Biochemist: The target is the Protein NO VEIN C-terminal domain-containing protein, possibly just one domain of it, and the binder is an 88-residue minibinder.

Target sequence: MAEQYFIDNYNKIDIFKGGDIEDARLFGDGYDFQVSLTQNIYLAEVKGIQENSGLFRLTNNEYNKAIEYKNDYIVTLVLNLKSKPRFLTIDNPIKNLIFEKRVYKQKETTEYHLKSKIS

Starting binder: NLAEPDPGLSPAERAALVARAVAVVENELARPDLPQETRALLRGIKRRVREVPNVRELGRQIASRIEDPELRAYFLERFGFLLAERAQ

The two are predicted to dock like this:
Amino acid sequence: MAEQYFIDNYNKIDIFKGGDIEDARLFGDGYDFQVSLTQNIYLAEVKGIQENSGLFRLTNNEYNKAIEYKNDYIVTLVLNLKSKPRFLTIDNPIKNLIFEKRVYKQKETTEYHLKSKIS
Amino acid sequence: NLAEPDPGLSPAERAALVARAVAVVENELARPDLPQETRALLRGIKRRVREVPNVRELGRQIASRIEDPELRAYFLERFGFLLAERAQ
Repeated sequence: MAEQYFIDNYNKIDIFKGGDIEDARLFGDGYDFQVSLTQNIYLAEVKGIQENSGLFRLTNNEYNKAIEYKNDYIVTLVLNLKSKPRFLTIDNPIKNLIFEKRVYKQKETTEYHLKSKIS
Repeated sequence: NLAEPDPGLSPAERAALVARAVAVVENELARPDLPQETRALLRGIKRRVREVPNVRELGRQIASRIEDPELRAYFLERFGFLLAERAQ
């Protein structure tokens, strides 16, 4: 799975190398892991993409956390999940990507969907 | 409800449970043979237990949300006091 691949391989990502990870997946705080380095703390949101390119979404909690943490909120994509996985990271996804807001009236939930495929 | 204080615990009793949970985490993290997934869980518990008003509800939610049976058993063995221990 993408999250296990991240746990096993996050040290291969330059900005996370040498950091201690905290698992935040169970807490509903809008990110999957906190990565703590000597002088920096990053929030990592892991998204798996089956192919070489694709779309992903952020929940309302994830989007709001990204607004709060800006450059320290890192969307960490794991592409090619079925074959040879690779990382693609996007810091400050609110600034650097374009999302479409989708409001689901019956569920009273909001999601943010990436508008253009990323690869 | 994590946001509401546990009606069965005084603030001092909550603080004692938090201190005990932190001590368990620190003792386990000193072990050289833990998998990275377990270390990540322990670090997450340490931070979150200090933040939430209802630490026993946090323990119940963690136990219910761990999917891996071996990891859940590990959690219950080390942190079962969060779920069932009466405050004294």

Where do they meet?

Structural biologist: All structures and binding effects here come from computation, with no experimental measurement behind them. The target's site includes helical residues Q4, I7 and Y10, an acidic strand running from D20 to D23, neighbouring strand residue Q34, and a loop carrying L26, F27 and D29. The binder lays helix 2 across this surface, while its helix 3 meets the loop. The starting design is our first baseline.

Biochemist: Would the I45P mutant lose its grip on the target?

Structural biologist: Yes, its predicted grip loosens greatly. The binder's I45 only grazes target F27, yet with proline there is no reliable bound arrangement. Proline lacks the amide hydrogen that a helix needs, so it probably distorts helix 2.

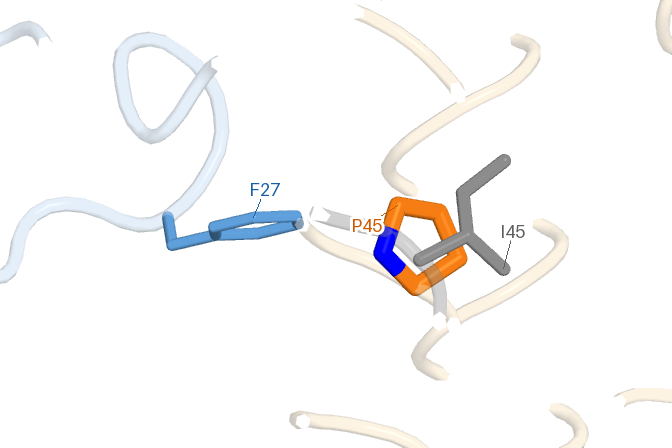
Binder I45P near target F27, overlaid on the baseline pose, with the old side chain gray, the new one orange and target residues blue. The close-ups each come from a single predicted structure, whose polar contacts are dashed; the text counts only contacts that most of the models share.

Biochemist: After L41F, does the binder attach better than before?

Structural biologist: Yes, far better in the prediction, and this becomes the baseline. Both leucine and phenylalanine at this helix 2 position only brush target D23 and L26. Elsewhere, binder E37 now rests against target I7, though it also nears the like-charged target D8. The ring may change how the helix sits, but the contacts don't explain so large a gain.

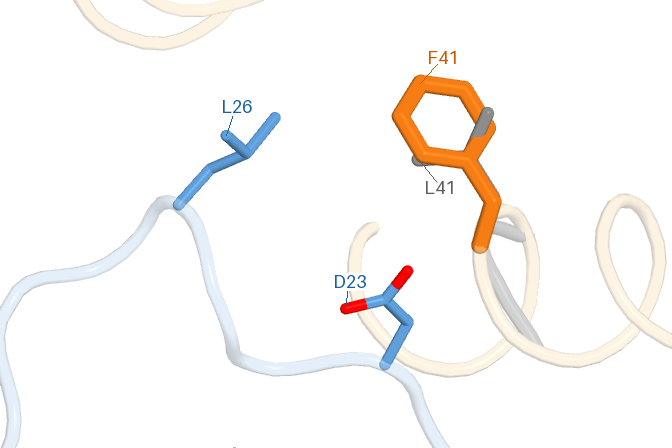
Binder L41F beside target D23 and L26.

Biochemist: How does E57A look for binding?

Structural biologist: Unremarkable, with predicted binding about unchanged. Neither glutamate nor alanine at this helix 3 position makes a lasting contact with the target, and both suit a helix. We keep E57.

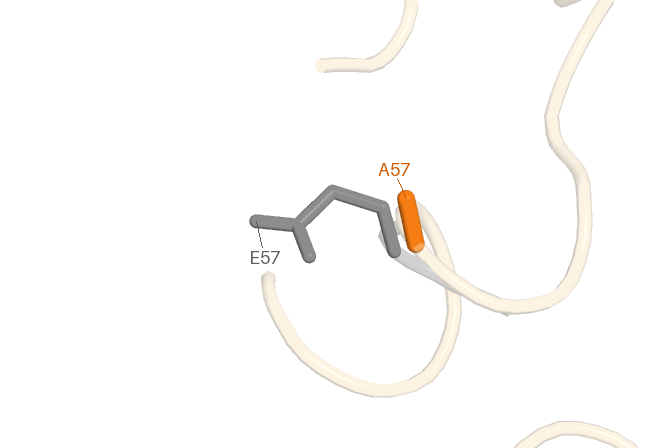
Binder E57A, with no target residue close enough to draw.

Biochemist: True or false: S10T strengthens binding.

Structural biologist: False; computed binding is essentially unchanged. The substitution adds a methyl group in a binder loop that has no steady contact with the target at this position, before or after. The baseline stays.

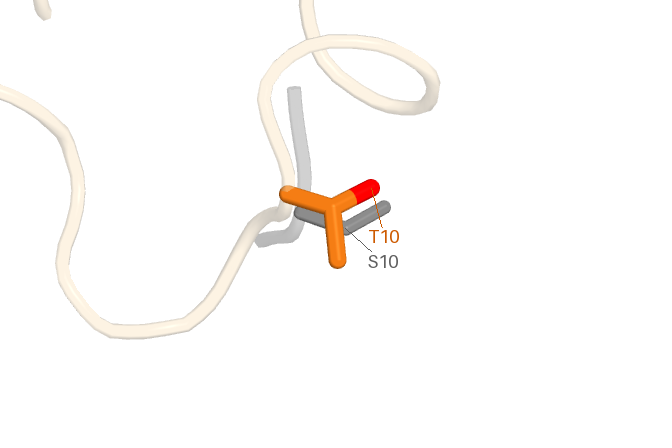
Binder S10T, with no target residue within drawing range.

Biochemist: What is the expected effect of A40V?

Structural biologist: It is expected to diminish binding sharply. The binder's A40, in helix 2, lies against target I21, E22 and D23, and its backbone hydrogen-bonds to that of D23. Valine keeps all this and reaches target F33 too. However, binder Q36 loses its hydrogen bond to target Y10, and binder E37 leaves target I7 and D8. I infer that a branched side chain is too bulky where the backbones approach so closely.

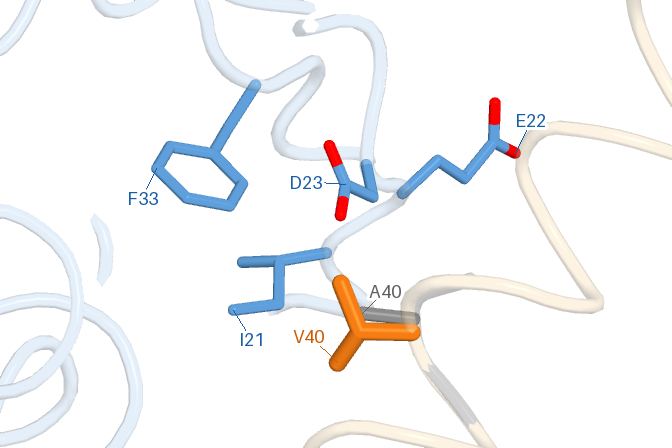
Binder A40V with target I21, E22, D23 and F33.

Biochemist: Does the A40L mutant bind more tightly than the baseline?

Structural biologist: No; modelled binding is much weaker. Leucine keeps the backbone bond and the contact with target I21, but trades packing on target E22 and D23 for I7. Binder Q36 and E37 suffer the same losses as with valine. Binder F41, I45 and R47 gain packing on target L26, F27 and Q34 respectively, which evidently doesn't compensate. Leucine is comfortable in helices, so size is the likelier problem with both substitutions. A40 stays.

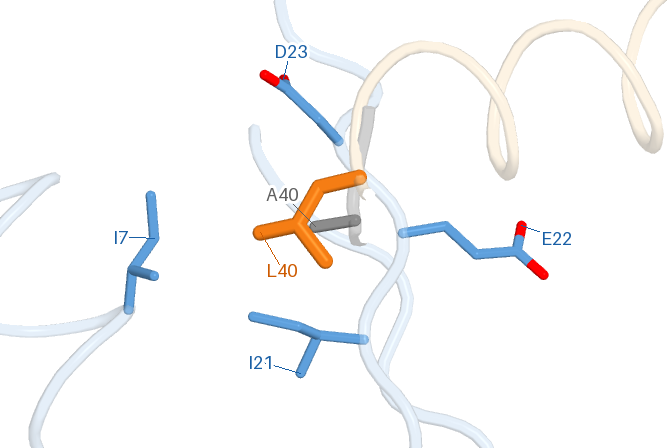
Binder A40L with target I7, I21, E22 and D23.

Biochemist: Would L9I+E37Q+R65K loosen the grip?

Structural biologist: No, the predicted grip stays about the same. Binder position 9 is in a loop with no regular target contact either way. Glutamine at 37 still leans on target I7 and removes the like-charge pairing with target D8. Lysine at 65, in helix 3, packs against target L26 and hydrogen-bonds to its backbone, just as arginine does. Relieving the repulsion brings no visible benefit in this combination, and none of the three is kept.

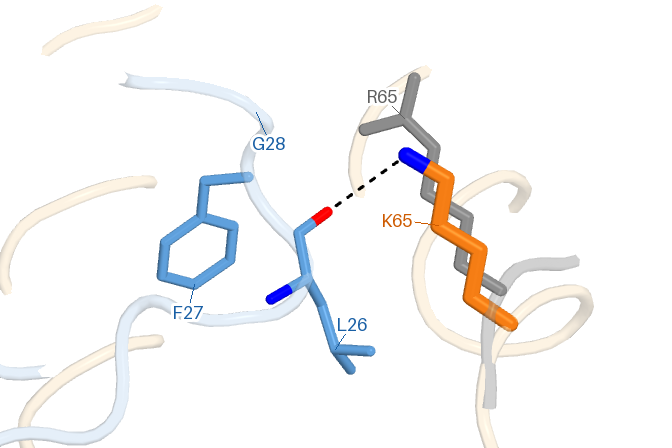
Binder R65K with target L26, F27 and G28.

Biochemist: With E37R+R47H, does the binder attach better?

Structural biologist: Yes, it is predicted to attach better, and both substitutions enter the baseline. Arginine at 37 keeps the contact with target I7 without setting a negative charge beside target D8. Further along helix 2, binder R47 packs on target E22, forms a salt bridge with it and hydrogen-bonds to target Y31. Histidine makes only a hydrogen bond to E22, and binder R48 takes over the bond to Y31. So the design improves despite losing a salt bridge, though neither substitution can claim the credit alone.

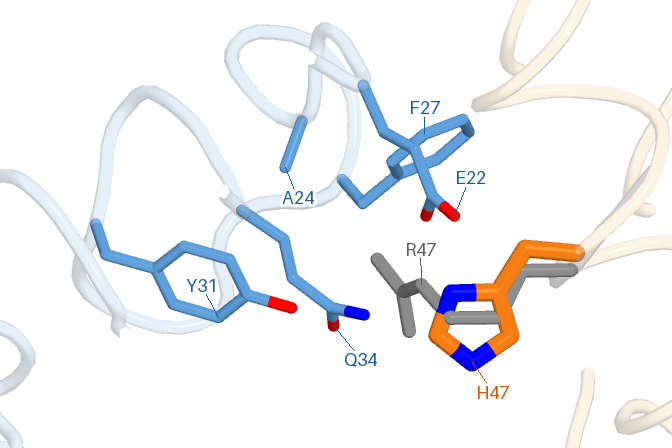
Binder R47H with target E22, A24, F27, Y31 and Q34.

Biochemist: How does Q36Y+R48E+R65Q look?

Structural biologist: Poor; predicted binding deteriorates badly, and no convincing complex emerges. In the baseline, binder Q36 touches target I7, and binder R65 holds target L26. Binder R48 lies on target F27, bonds to Y31 and forms a salt bridge with D29. Putting glutamate opposite that aspartate is an obvious suspect, but the bulky tyrosine or the shorter, uncharged glutamine could contribute. All three are dropped.

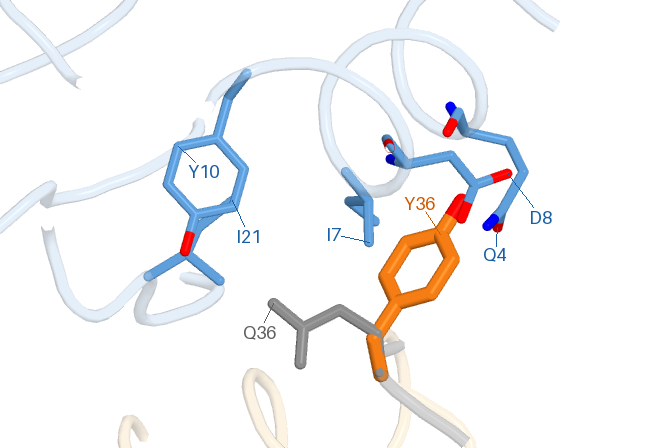
Binder Q36Y, overlaid on the baseline pose, with target Q4, I7, D8, Y10 and I21.

Biochemist: True or false: F41M+I62R strengthens binding.

Structural biologist: False; computed binding gets far weaker, with no dependable pose. Methionine removes the ring at binder position 41, near target D23 and L26. Arginine replaces binder I62, in helix 3, putting a charge where a hydrophobic side chain meets target F27. Either could be responsible, and the baseline stands.

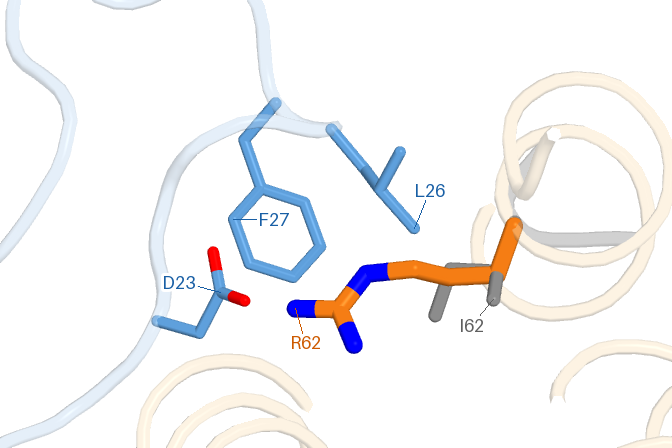
Binder I62R, overlaid on the baseline pose, with target D23, L26 and F27.

Biochemist: What should I expect from V25A+H47R+R65K?

Structural biologist: Expect diminished binding. Binder position 25, in helix 1, has no persistent target contact with either residue, and K65 preserves the contacts with target L26. Arginine at 47 regains the salt bridge to target E22, packs on E22 and Q34, and hydrogen-bonds to Y31 and Q34. Meanwhile binder R48 loses its bond to target Y31. The extra contacts at 47 don't yield a better design, though alanine might also loosen the binder's own packing. We keep the baseline.

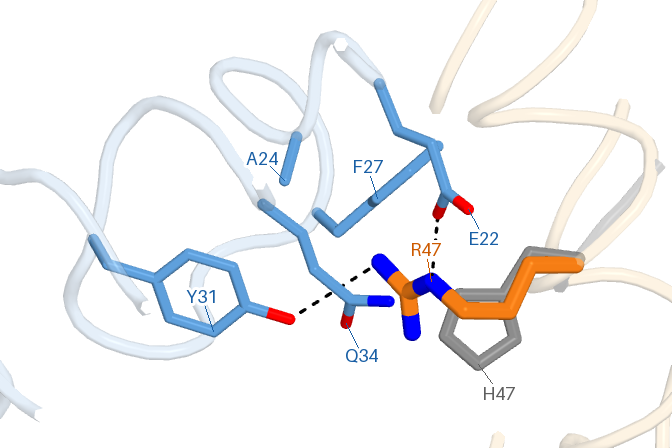
Binder H47R with target E22, A24, F27, Y31 and Q34.

Biochemist: Does H47R+R65K, with V25 left alone, bind more tightly than the baseline?

Structural biologist: No; predicted binding is again weaker, so the loss doesn't require V25A. Binder R47 recovers its packing and salt bridge with target E22 and takes target Y31 from binder R48. Since K65 keeps the same contacts and was part of a neutral mutant earlier, I suspect position 47. Histidine may fit there better than a second arginine beside R48, but this pair doesn't prove it. H47 and R65 stay.

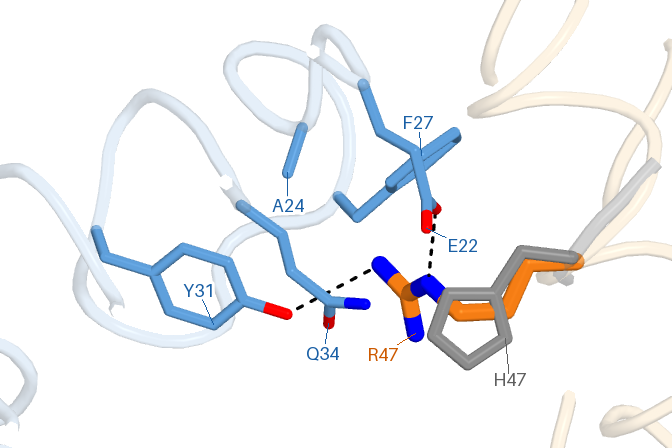
Binder H47R, from the double mutant, with target E22, A24, F27, Y31 and Q34.

Biochemist: Would V24I+R37Q+R48K lose grip on the target?

Structural biologist: No, the modelled grip tightens, making this the new baseline. Binder position 24, in helix 1, makes no steady contact with the target as valine or isoleucine. Glutamine at 37 continues to touch target I7. Lysine at 48 keeps the packing on target F27 and the salt bridge to D29, but gives up the bond to Y31, which thus seems dispensable. Binder E51 also comes near the like-charged target D29. These contacts offer no clear reason for the gain, which belongs to the three substitutions together.

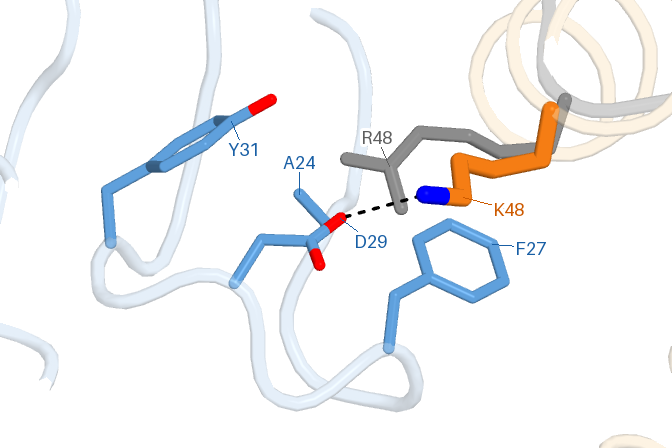
Binder R48K with target A24, F27, D29 and Y31.

Biochemist: After R43K+K48L+R65L, does the binder attach better?

Structural biologist: No, it is predicted to attach far less well, and it finds no trustworthy pose. In the baseline, binder R43 in helix 2 lies against target D20 and E22 and hydrogen-bonds to the backbone of I21, which lysine may not reproduce. Leucine can supply neither the salt bridge from binder K48 to target D29 nor the hydrogen bond from binder R65 to target L26. The effects can't be separated, and nothing is carried forward.

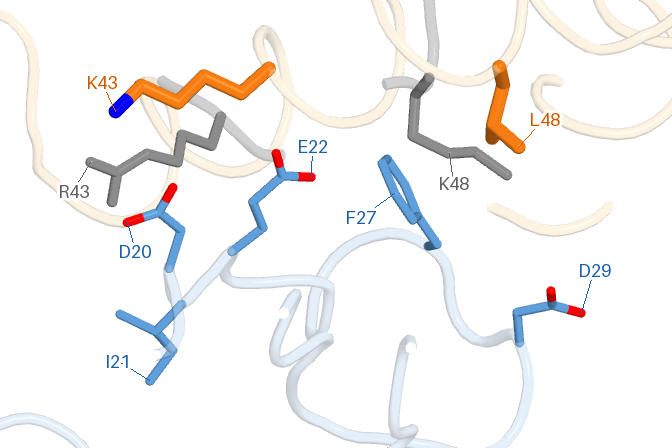
Binder R43K+K48L with target D20, I21, E22, F27 and D29.

Biochemist: How does A40D+I45W+H47Y look for binding?

Structural biologist: Poor; computed binding deteriorates severely, leaving no credible complex. Aspartate at binder position 40 would bring bulk and negative charge up against target E22 and D23. Tryptophan at 45 may crowd target F27, and tyrosine at 47 may not preserve histidine's bond to target E22. The earlier mutants make position 40 a plausible cause, without clearing the others. The baseline is unchanged.

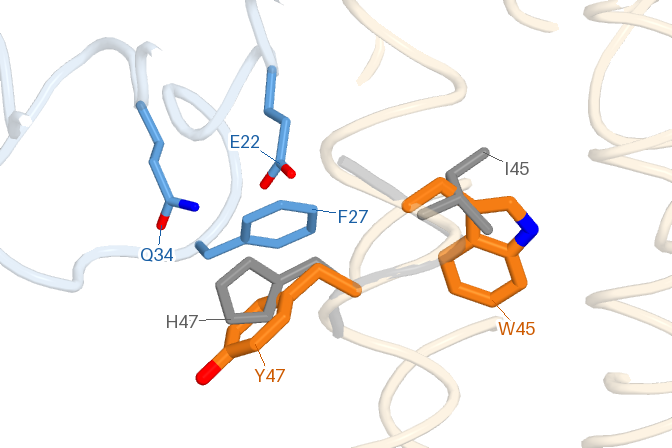
Binder H47Y+I45W, overlaid on the baseline pose, with target E22, F27 and Q34.

Biochemist: True or false: K48M strengthens binding.

Structural biologist: False; predicted binding gets much weaker. Methionine still packs on target F27, but the salt bridge to target D29 disappears. Binder E51 moves clear of D29, which doesn't rescue it. As a single substitution, this is good evidence that position 48 needs its positive charge. That fits arginine and lysine both serving there, and the mutants containing glutamate or leucine faring badly. K48 stays.

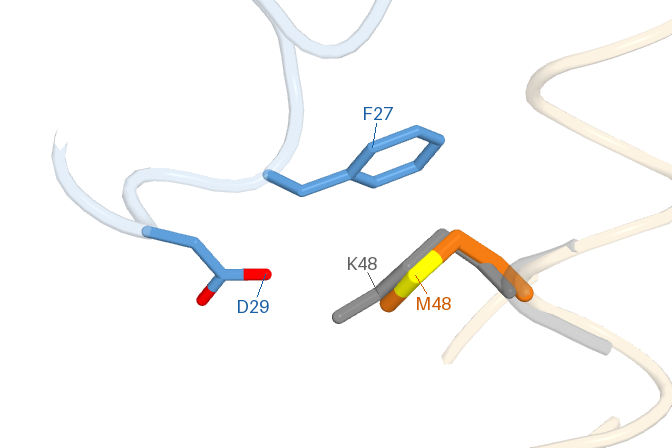
Binder K48M with target F27 and D29.

Biochemist: What is the expected effect of A40L+L58F?

Structural biologist: Binding is expected to fall steeply. Binder position 58, in helix 3, touches target F27 as either leucine or phenylalanine. Leucine at 40 again swaps packing on target E22 and D23 for I7, keeping I21 and the backbone bond. Binder Q36 and Q37 come off target I7, and binder R43 off target D20. New contacts from binder Q37, F41 and I45 to target Q4, L26 and F27, respectively, don't make up for it. A40L alone was already very damaging, so this says little about L58F, and neither is kept.

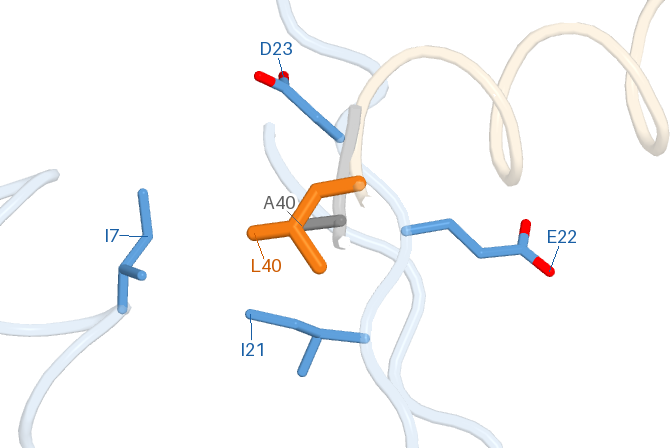
Binder A40L, from the double mutant, with target I7, I21, E22 and D23.

Biochemist: Which design is best overall?

Structural biologist: The one carrying V24I+E37Q+L41F+R47H+R48K relative to the start. It is predicted to bind far better than the starting design, with a confidently modelled interface.

Final binder: NLAEPDPGLSPAERAALVARAVAIVENELARPDLPQQTRAFLRGIKHKVREVPNVRELGRQIASRIEDPELRAYFLERFGFLLAERAQ

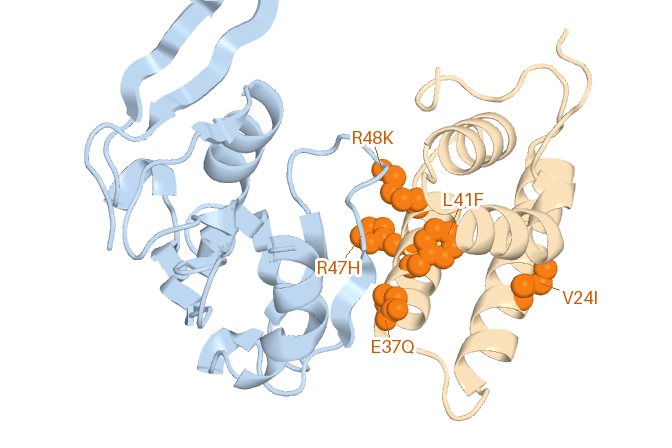
The final complex, with the target pale blue, the binder pale orange and side chains that differ from the start shown as orange spheres.

Biochemist: So what does this target want from a binder?

Structural biologist: The predictions favor an intact helix 2 with a small alanine at 40, where the binder's backbone bonds to target D23. Next to it they favor phenylalanine at 41, although its direct contacts are light. Position 48 needs a long, positive side chain that can lie on target F27 and pair with D29.

The best design also has hydrophobic L58 and I62 against target F27, arginines at 43 and 65 bonding to the backbone of target I21 and L26, glutamines at 36 and 37 on target I7, and histidine at 47 bonding to target E22. Those choices are less certain, because none is varied alone.

The predictions argue against proline at 45, larger residues at 40, and neutral or acidic residues at 48. The small changes at 10 and 57, away from the target, bring nothing, and added contacts are no guarantee of better predicted binding.